# Designing a minibinder for a hemerythrin family protein

The target, a hemerythrin family protein from Nitrogeniibacter: MDLERSPQDGAPIVWEAGFETGIADMDEQHHILIDTLNEAQAKLRGEVRHEAIDQLLRDLLAYALYHFEAEEAMMQAADYAARQPETADAHVAQHREFAARIVAFRDRFTSTGELDREALLAFLGTWLREHILGIDQALARFIHAHPV

The starting minibinder: QDEAEAFFETFKKEMFAFYRKVKKAIKDGDKKELKKILKELEEMMKRFLALFKKYGDGDPKFKSLLRFFNFLLRRARRVIAQ

Here is the predicted structure of the unmutated complex.
């Protein structure tokens, strides 16, 4: 039985055991981020009005920025930048890249009226998995090893 | 500032509780419960905005939490309107 599907195929992202970080706030926020991405995916594959696309991108960015601020607050509480400077920089860089990419999609949409929906969805799925399964796990392991 | 941080943490916890309620109400198709939750979120928004004006103007984490409030309100309103 095939229980895993690529997010690029349009199937909903299903929570996997590998997403677990063991930090309750982080895991809850990742559930919400995945829910948000799945909602965006469903809407973008259906009929959606021009104005709704802009609001969708604004909503996605708004929640992501909230989540990134929460992770960066965890990093500050753990003194992560001082103790793991290269990893901390890479973590913030991934946050900045996500935000810049969503802004770029939105800017192109507002200027041209067009949105490459498949490129957006592929970016979201790839970025999310890389971030949660990679650099978020590194932060979580560090926090577990250095309880605050 | 420590007072502002305590309020931020309180509102953050409440927002996650509301998100779970909204998610359940949407899953259950319970528009009556969703309308009740929306009223609670709107009242919470008023309290948050009063504290945001007092403590959070210019603070990125309060600004981000405001975006989360608006995200939840818009989601609930969209489902109710369908």
């Amino acid at each position: 039985m095939d229980l895993e599907r690529s997010p690029q195929d349009g199937a909903p992202i299903v929570w996997e055991a590998g997403f677990e970080t063991g930090i309750a706030d982080m895991d809850e926020q990742h559930h919400i981020l995945i829910d948000t991405l799945n909602e965006a995916q469903a809407k973008l594959r259906g009929e959606v009005r021009h104005e709704a696309i802009d609001q969708l991108l604004r909503d996605l960015l708004a929640y992501a920025l909230y989540h990134f601020e929460a992770e960066e607050a965890m990093m500050q509480a753990a003194d992560y930048a001082a103790r793991q400077p290269e990893t901390a920089d890479a973590h913030v860089a991934q946050h900045r890249e996500f935000a810049a990419r969503i802004v770029a999609f939105r800017d192109r949409f507002t200027s041209t009226g067009e949105l490459d929906r498949e490129a957006l969805l592929a970016f979201l799925g790839t970025w999310l998995r890389e971030h949660i399964l990679g650099i978020d796990q590194a932060l979580a392991r560090f926090i577990h090893a250095h309880p605050v | 500032q420590d007072e502002a941080e305590a309020f931020f943490e309180t509102f953050k916890k409440e927002m996650f509780a509301f998100y779970r309620k909204v998610k359940k109400a949407i899953k259950d198709g319970d528009k009556k419960e969703l309308k009740k939750i929306l009223k609670e979120l709107e009242e919470m928004m008023k309290r948050f905005l009063a504290l945001f004006k007092k403590y959070g103007d210019g603070d990125p984490k309060f600004k981000s939490l405001l975006r989360f409030f608006n995200f939840l309100l818009r989601r609930a309103r969209r489902v109710i309107a369908q």

The target's site is helical. Acidic D25, E28, D35, E39, D59 and E69 accompany nonpolar I32 and L65 and aromatic Y63 and Y66. The binder faces them with helices 1 and 3.

All structures and binding effects here are computed, so however believable, they remain unmeasured. Each round mutates the reference, the best design so far.

## Round 1

Q: Binder F16 lies against target E28, Q29, I32 and Y66. Binder Y19 contacts target I32 and hydrogen-bonds to D35, while binder R74 pairs with target D59. Should I expect F16H+Y19R+R74K to boost binding?

A: No, expect a steep decline, with no reliable placement. Losing hydrophobic cover over target I32 may contribute, but no mutation is isolated.

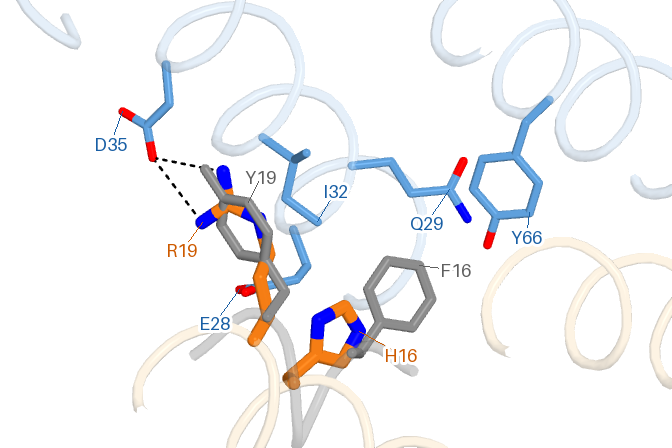
Binder F16H and Y19R near target E28, Q29, I32, D35 and Y66, with old side chains gray, new ones orange and target residues blue. Only one of the repeated predictions is pictured each time, with dashes for its possible hydrogen bonds; the description keeps to bonds found in a majority of the models.

## Round 2

Q: Binder M15 (helix 1) and K53 (helix 2) make no lasting target contact. Would M15N+K53E be preferred over the reference?

A: Yes, it is predicted to bind better and becomes the reference. Neither new residue engages the target, though binder F71 gains target I32 and binder S64 loses target Y66. The benefit is presumably indirect.

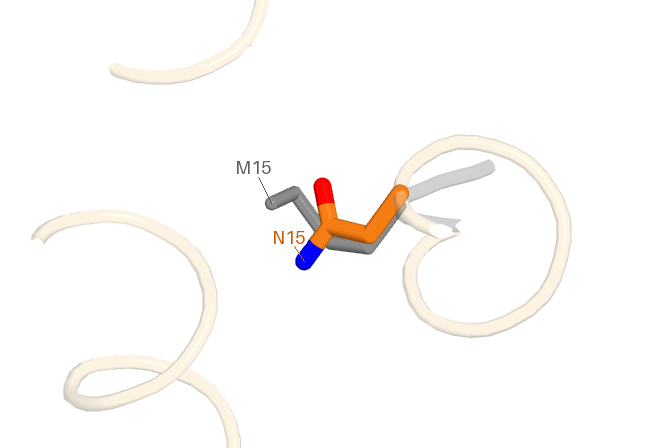
Binder M15N, with no target residue close enough to draw.

## Round 3

Q: Binder F16 meets target E28, Q29 and I32; binder F71 meets target I32, T36 and Y63; binder R74 grazes target R58 and D59. How would you characterise F16L+F71A+R74M?

A: Predicted binding is severely impaired, and the pose is uncertain. Removing both rings may hollow out the interface, though the effects are inseparable.

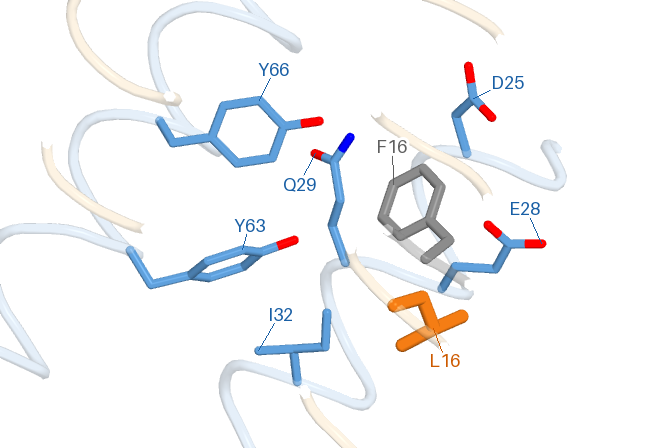
Binder F16L near target E28, Q29 and I32.

## Round 4

Q: Binder F16 still rests on target E28, Q29 and I32. Should I expect F16Y to boost binding?

A: Yes, a boost is likely, and the mutation is kept. Y16 stays against target E28 and Q29 and hydrogen-bonds to D25 and Q29. Tyrosine probably suits this polar edge by adding a hydroxyl while preserving the ring.

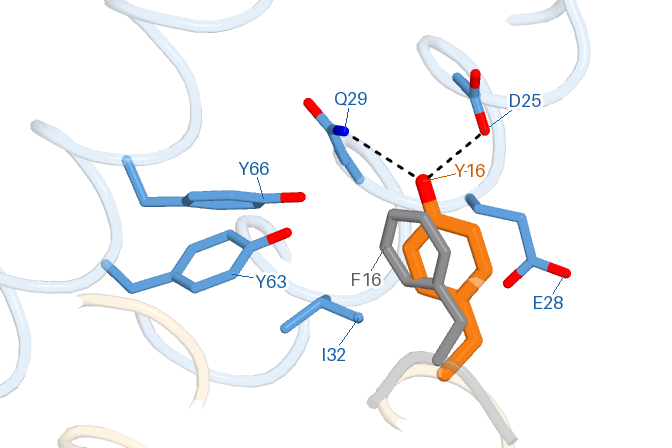
Binder F16Y near target D25, E28, Q29 and I32.

## Round 5

Q: On helix 3, binder R75 forms a salt bridge with target E39. Would R75S be preferred?

A: No, the reference is predicted to bind far better, and the variant finds no dependable pose. Serine gives up charge, bulk and some helix-forming tendency, so the salt bridge need not be the explanation.

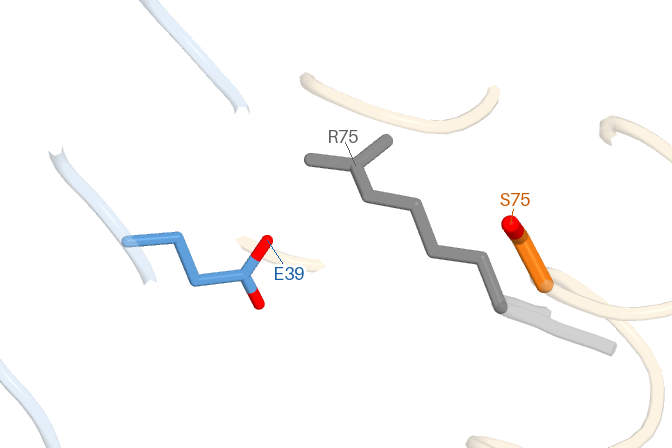
Binder R75S beside target E39.

## Round 6

Q: Binder Y19 engages target I32 and D35, binder F71 touches target Y63, and binder R78 pairs with target D59. What is the binding outcome of Y19L+F71N+R78Y?

A: Modelled binding is greatly impaired, with no trustworthy placement. Losing the hydrogen bond, aromatic packing or charge pairing could each be responsible.

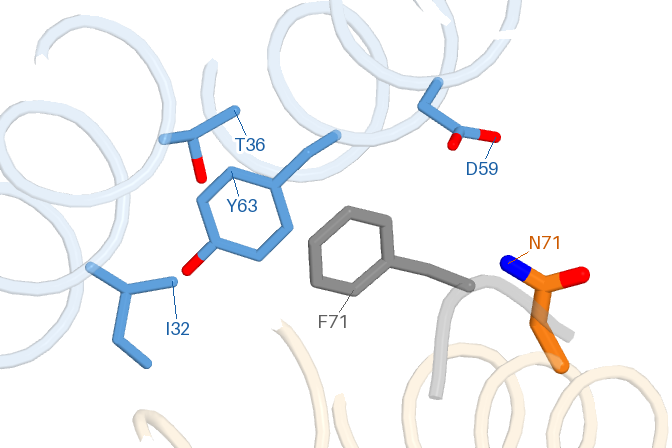
Binder F71N near target I32, T36, D59 and Y63.

## Round 7

Q: Binder S64, in helix 3, touches and hydrogen-bonds to target E69. Should I expect S64P to boost binding?

A: No, expect a decline. Proline contacts target Y66, E69 and A70, but cannot donate that hydrogen bond and may strain the helix.

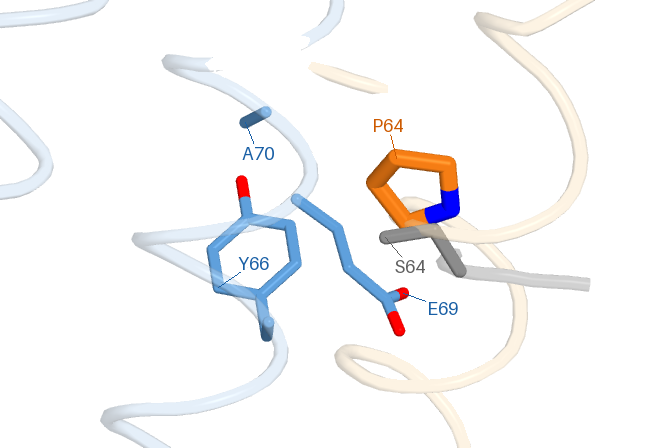
Binder S64P near target Y66, E69 and A70.

## Round 8

Q: Binder R20 pairs with target E28, binder F68 lies against target I32, Y63 and Y66, and the binder's terminal Q82 brushes target K43. Would R20K+F68L+Q82I be preferred?

A: No, the reference binds better in the prediction. K20 and I82 make no lasting contact, L68 loses target I32, and binder K12 releases target D25. Shorter reach at 20 and 68 may contribute.

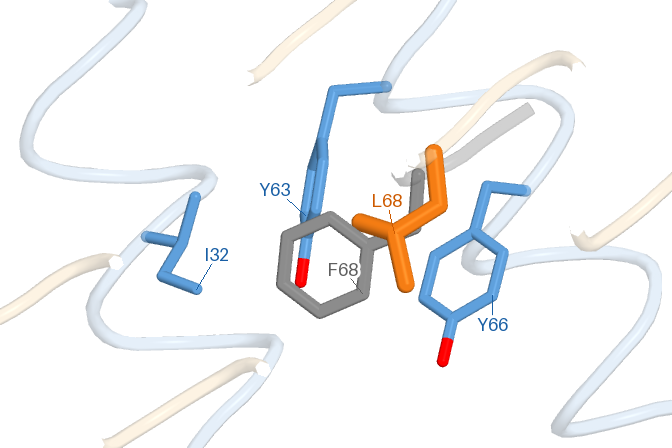
Binder F68L near target I32, Y63 and Y66.

## Round 9

Q: Binder Y19, on helix 1, contacts target I32 and D35, hydrogen-bonding to the latter. How would you characterise Y19F?

A: Predicted binding is sharply impaired, leaving the pose in doubt. Only the hydroxyl is removed, which suggests its bond to target D35 matters greatly.

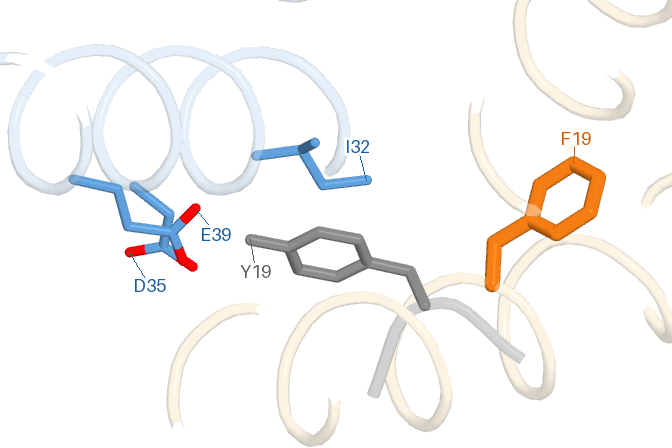
Binder Y19F, overlaid on the earlier design's pose, near target I32, D35 and E39.

## Round 10

Q: Binder F8 (helix 1), P60 and N70 (helix 3) have no consistent target partners. Should I expect F8Y+P60R+N70A to boost binding?

A: Yes, a boost is likely, and all three are kept. Y8 grazes target Y66, and A70 stays unengaged. R60 forms a salt bridge with target E69, which loses its hydrogen bond to binder S64 and salt bridge to binder R67. The new pairing or alanine's helix preference could help, but neither is isolated.

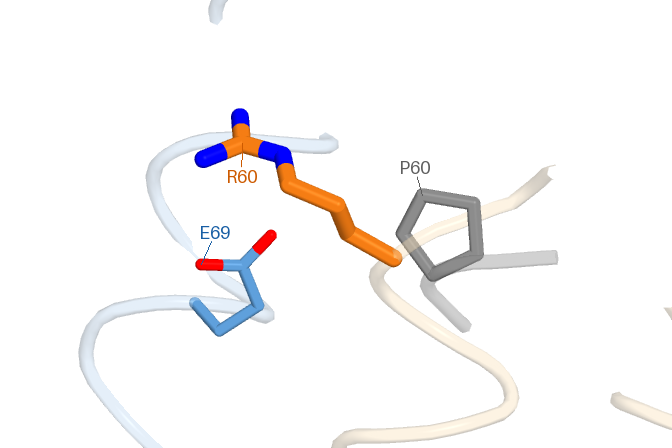
Binder P60R beside target E69.

## Round 11

Q: Binder F68 nestles against target I32, Y63 and Y66. Would F68E be preferred?

A: No, the reference is expected to bind far better, and the variant cannot be placed reliably. Burying a charge in this hydrophobic patch, amid acidic surroundings, is probably costly.

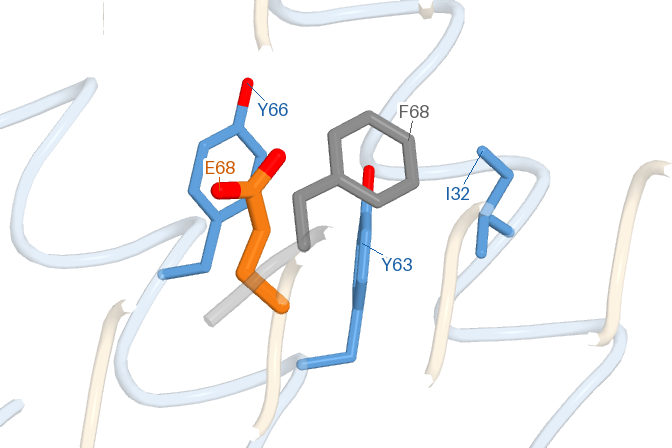
Binder F68E near target I32, Y63 and Y66.

## Round 12

Q: Binder K23, on helix 1, forms a salt bridge with target D35. What is the binding outcome of K23Y?

A: Computed binding is heavily impaired, with no convincing pose. A bulky, neutral ring probably suits the target's acidic D35 and E39 less than flexible, positive lysine.

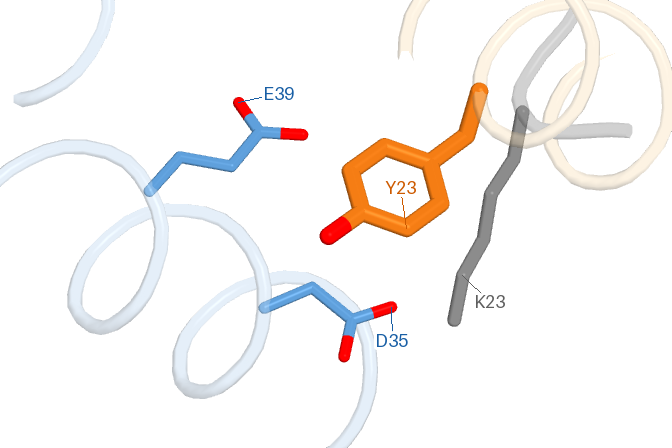
Binder K23Y, overlaid on the earlier design's pose, near target D35 and E39.

## Round 13

Q: Binder K12, on helix 1, touches target D25 and forms a salt bridge with it. Should I expect K12R to boost binding?

A: No, expect a large decline, although the salt bridge survives. Binder Y16 gains target I32 but loses its hydrogen bond to D25. Binder Y19 loses packing against target D35, as does binder L65 against target Y66. Arginine's larger head may unsettle its neighbours.

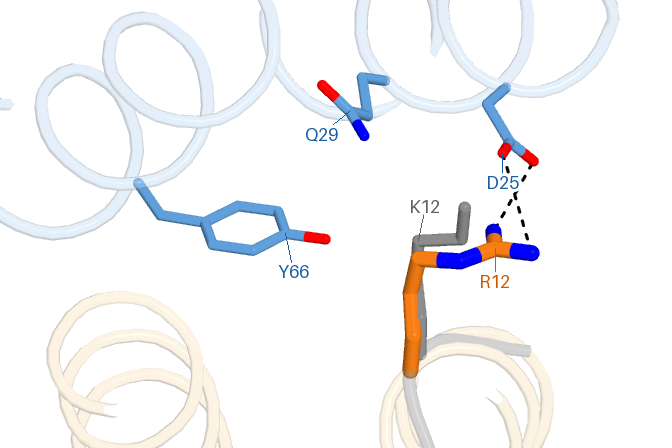
Binder K12R near target D25, Q29 and Y66.

## Round 14

Q: Binder R67, on helix 3, lies along target L65 and Y66. Would R67Y be preferred?

A: Yes, it is predicted to bind better and becomes the reference. Y67 keeps the same partners, while binder K61 gains target A73 and binder F68 loses target I32. A ring plausibly covers this largely nonpolar surface better than a charged chain.

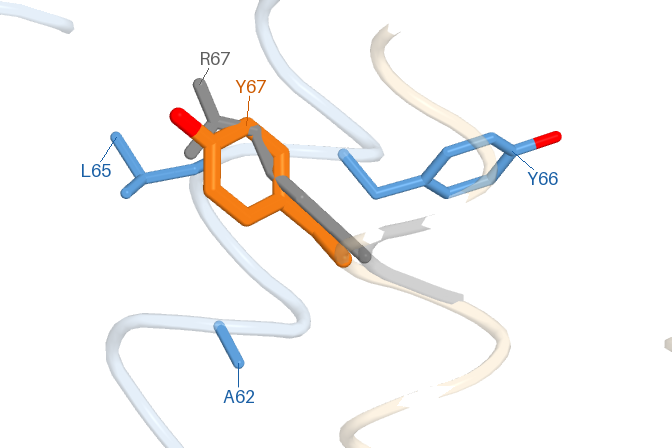
Binder R67Y near target A62, L65 and Y66.

## Round 15

Q: Binder K13 has no regular target contact, and binder R75 pairs with target E39. How would you characterise K13N+R75I?

A: Predicted binding is about unchanged, so the reference stays. N13 remains unengaged and I75 skims target D59. Binder K23 switches from target D35 to E39, and binder R74 hydrogen-bonds to target Q55's backbone. These shifts, or isoleucine's greater bulk than serine, may explain the contrast with R75S.

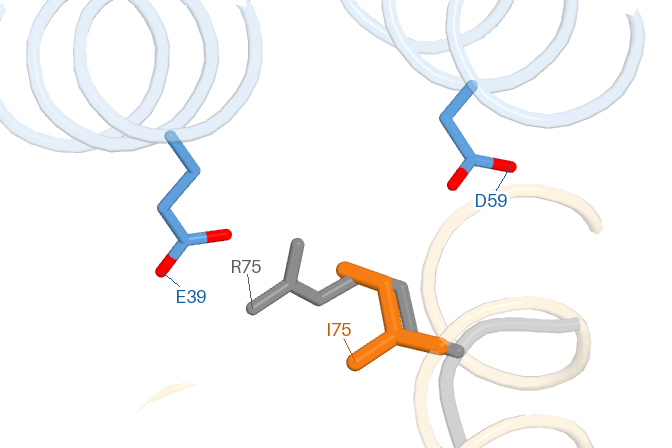
Binder R75I near target E39 and D59.

## Round 16

Q: Binder K61 touches target A73, and binder S64 sits against target Y66 and E69. Should I expect K61F+S64I to boost binding?

A: No, expect a major decline, without a credible pose. Larger hydrophobic side chains may crowd this partly acidic end of the site, though either mutation could be responsible.

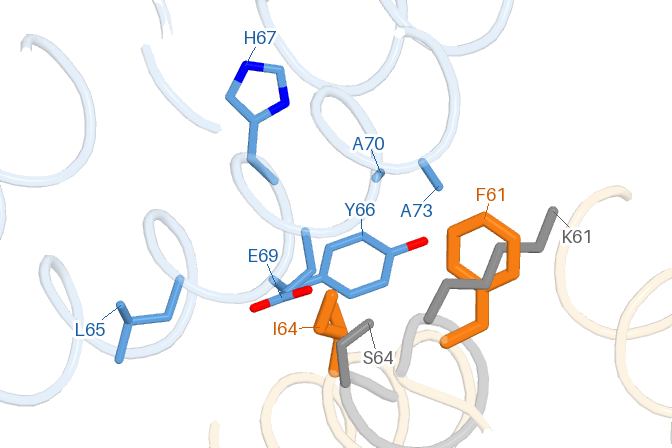
Binder K61F and S64I, overlaid on the earlier design's pose, near target Y66, E69, A70 and A73.

## What the target wants

The best design comes from round 14 and carries F8Y+M15N+F16Y+K53E+P60R+R67Y+N70A. It is predicted to bind far better than the start, with a confidently modelled interface.

Its sequence: QDEAEAFYETFKKENYAFYRKVKKAIKDGDKKELKKILKELEEMMKRFLALFEKYGDGDRKFKSLLYFFAFLLRRARRVIAQ

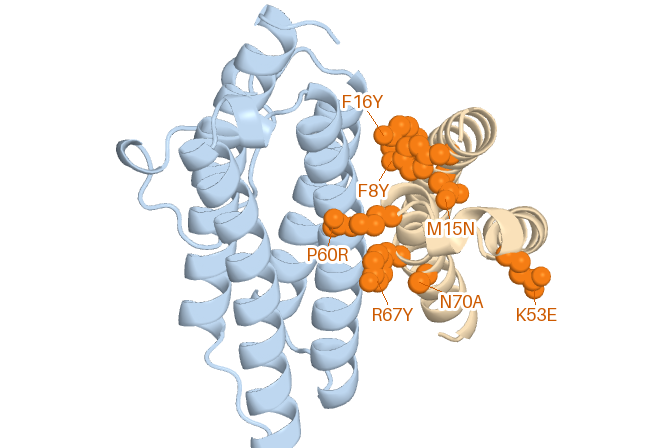
The final complex, with the target pale blue, the binder pale orange and side chains differing from the start as orange spheres.

The predictions favor an aromatic centre, with binder Y67, F68 and F71 together covering target I32, Y63, L65 and Y66. At its polar edge they favor tyrosines: binder Y16 hydrogen-bonds to target D25 and Q29, and binder Y19 to target D35.

Around these, the favored design offers positive side chains. Binder K12, R20 and K23 pair with target D25, E28 and D35, respectively; binder R60 with target E69 and E72; and binder R74 and R78 with target D59. Binder R75 pairs with target E39, though isoleucine is tolerated there alongside K13N.

In the binder, the predictions argue against removing Y19's hydroxyl, putting an acid at 68, proline at 64, tyrosine at 23 or serine at 75. Even keeping the charge is no guarantee: position 12 favors lysine over arginine.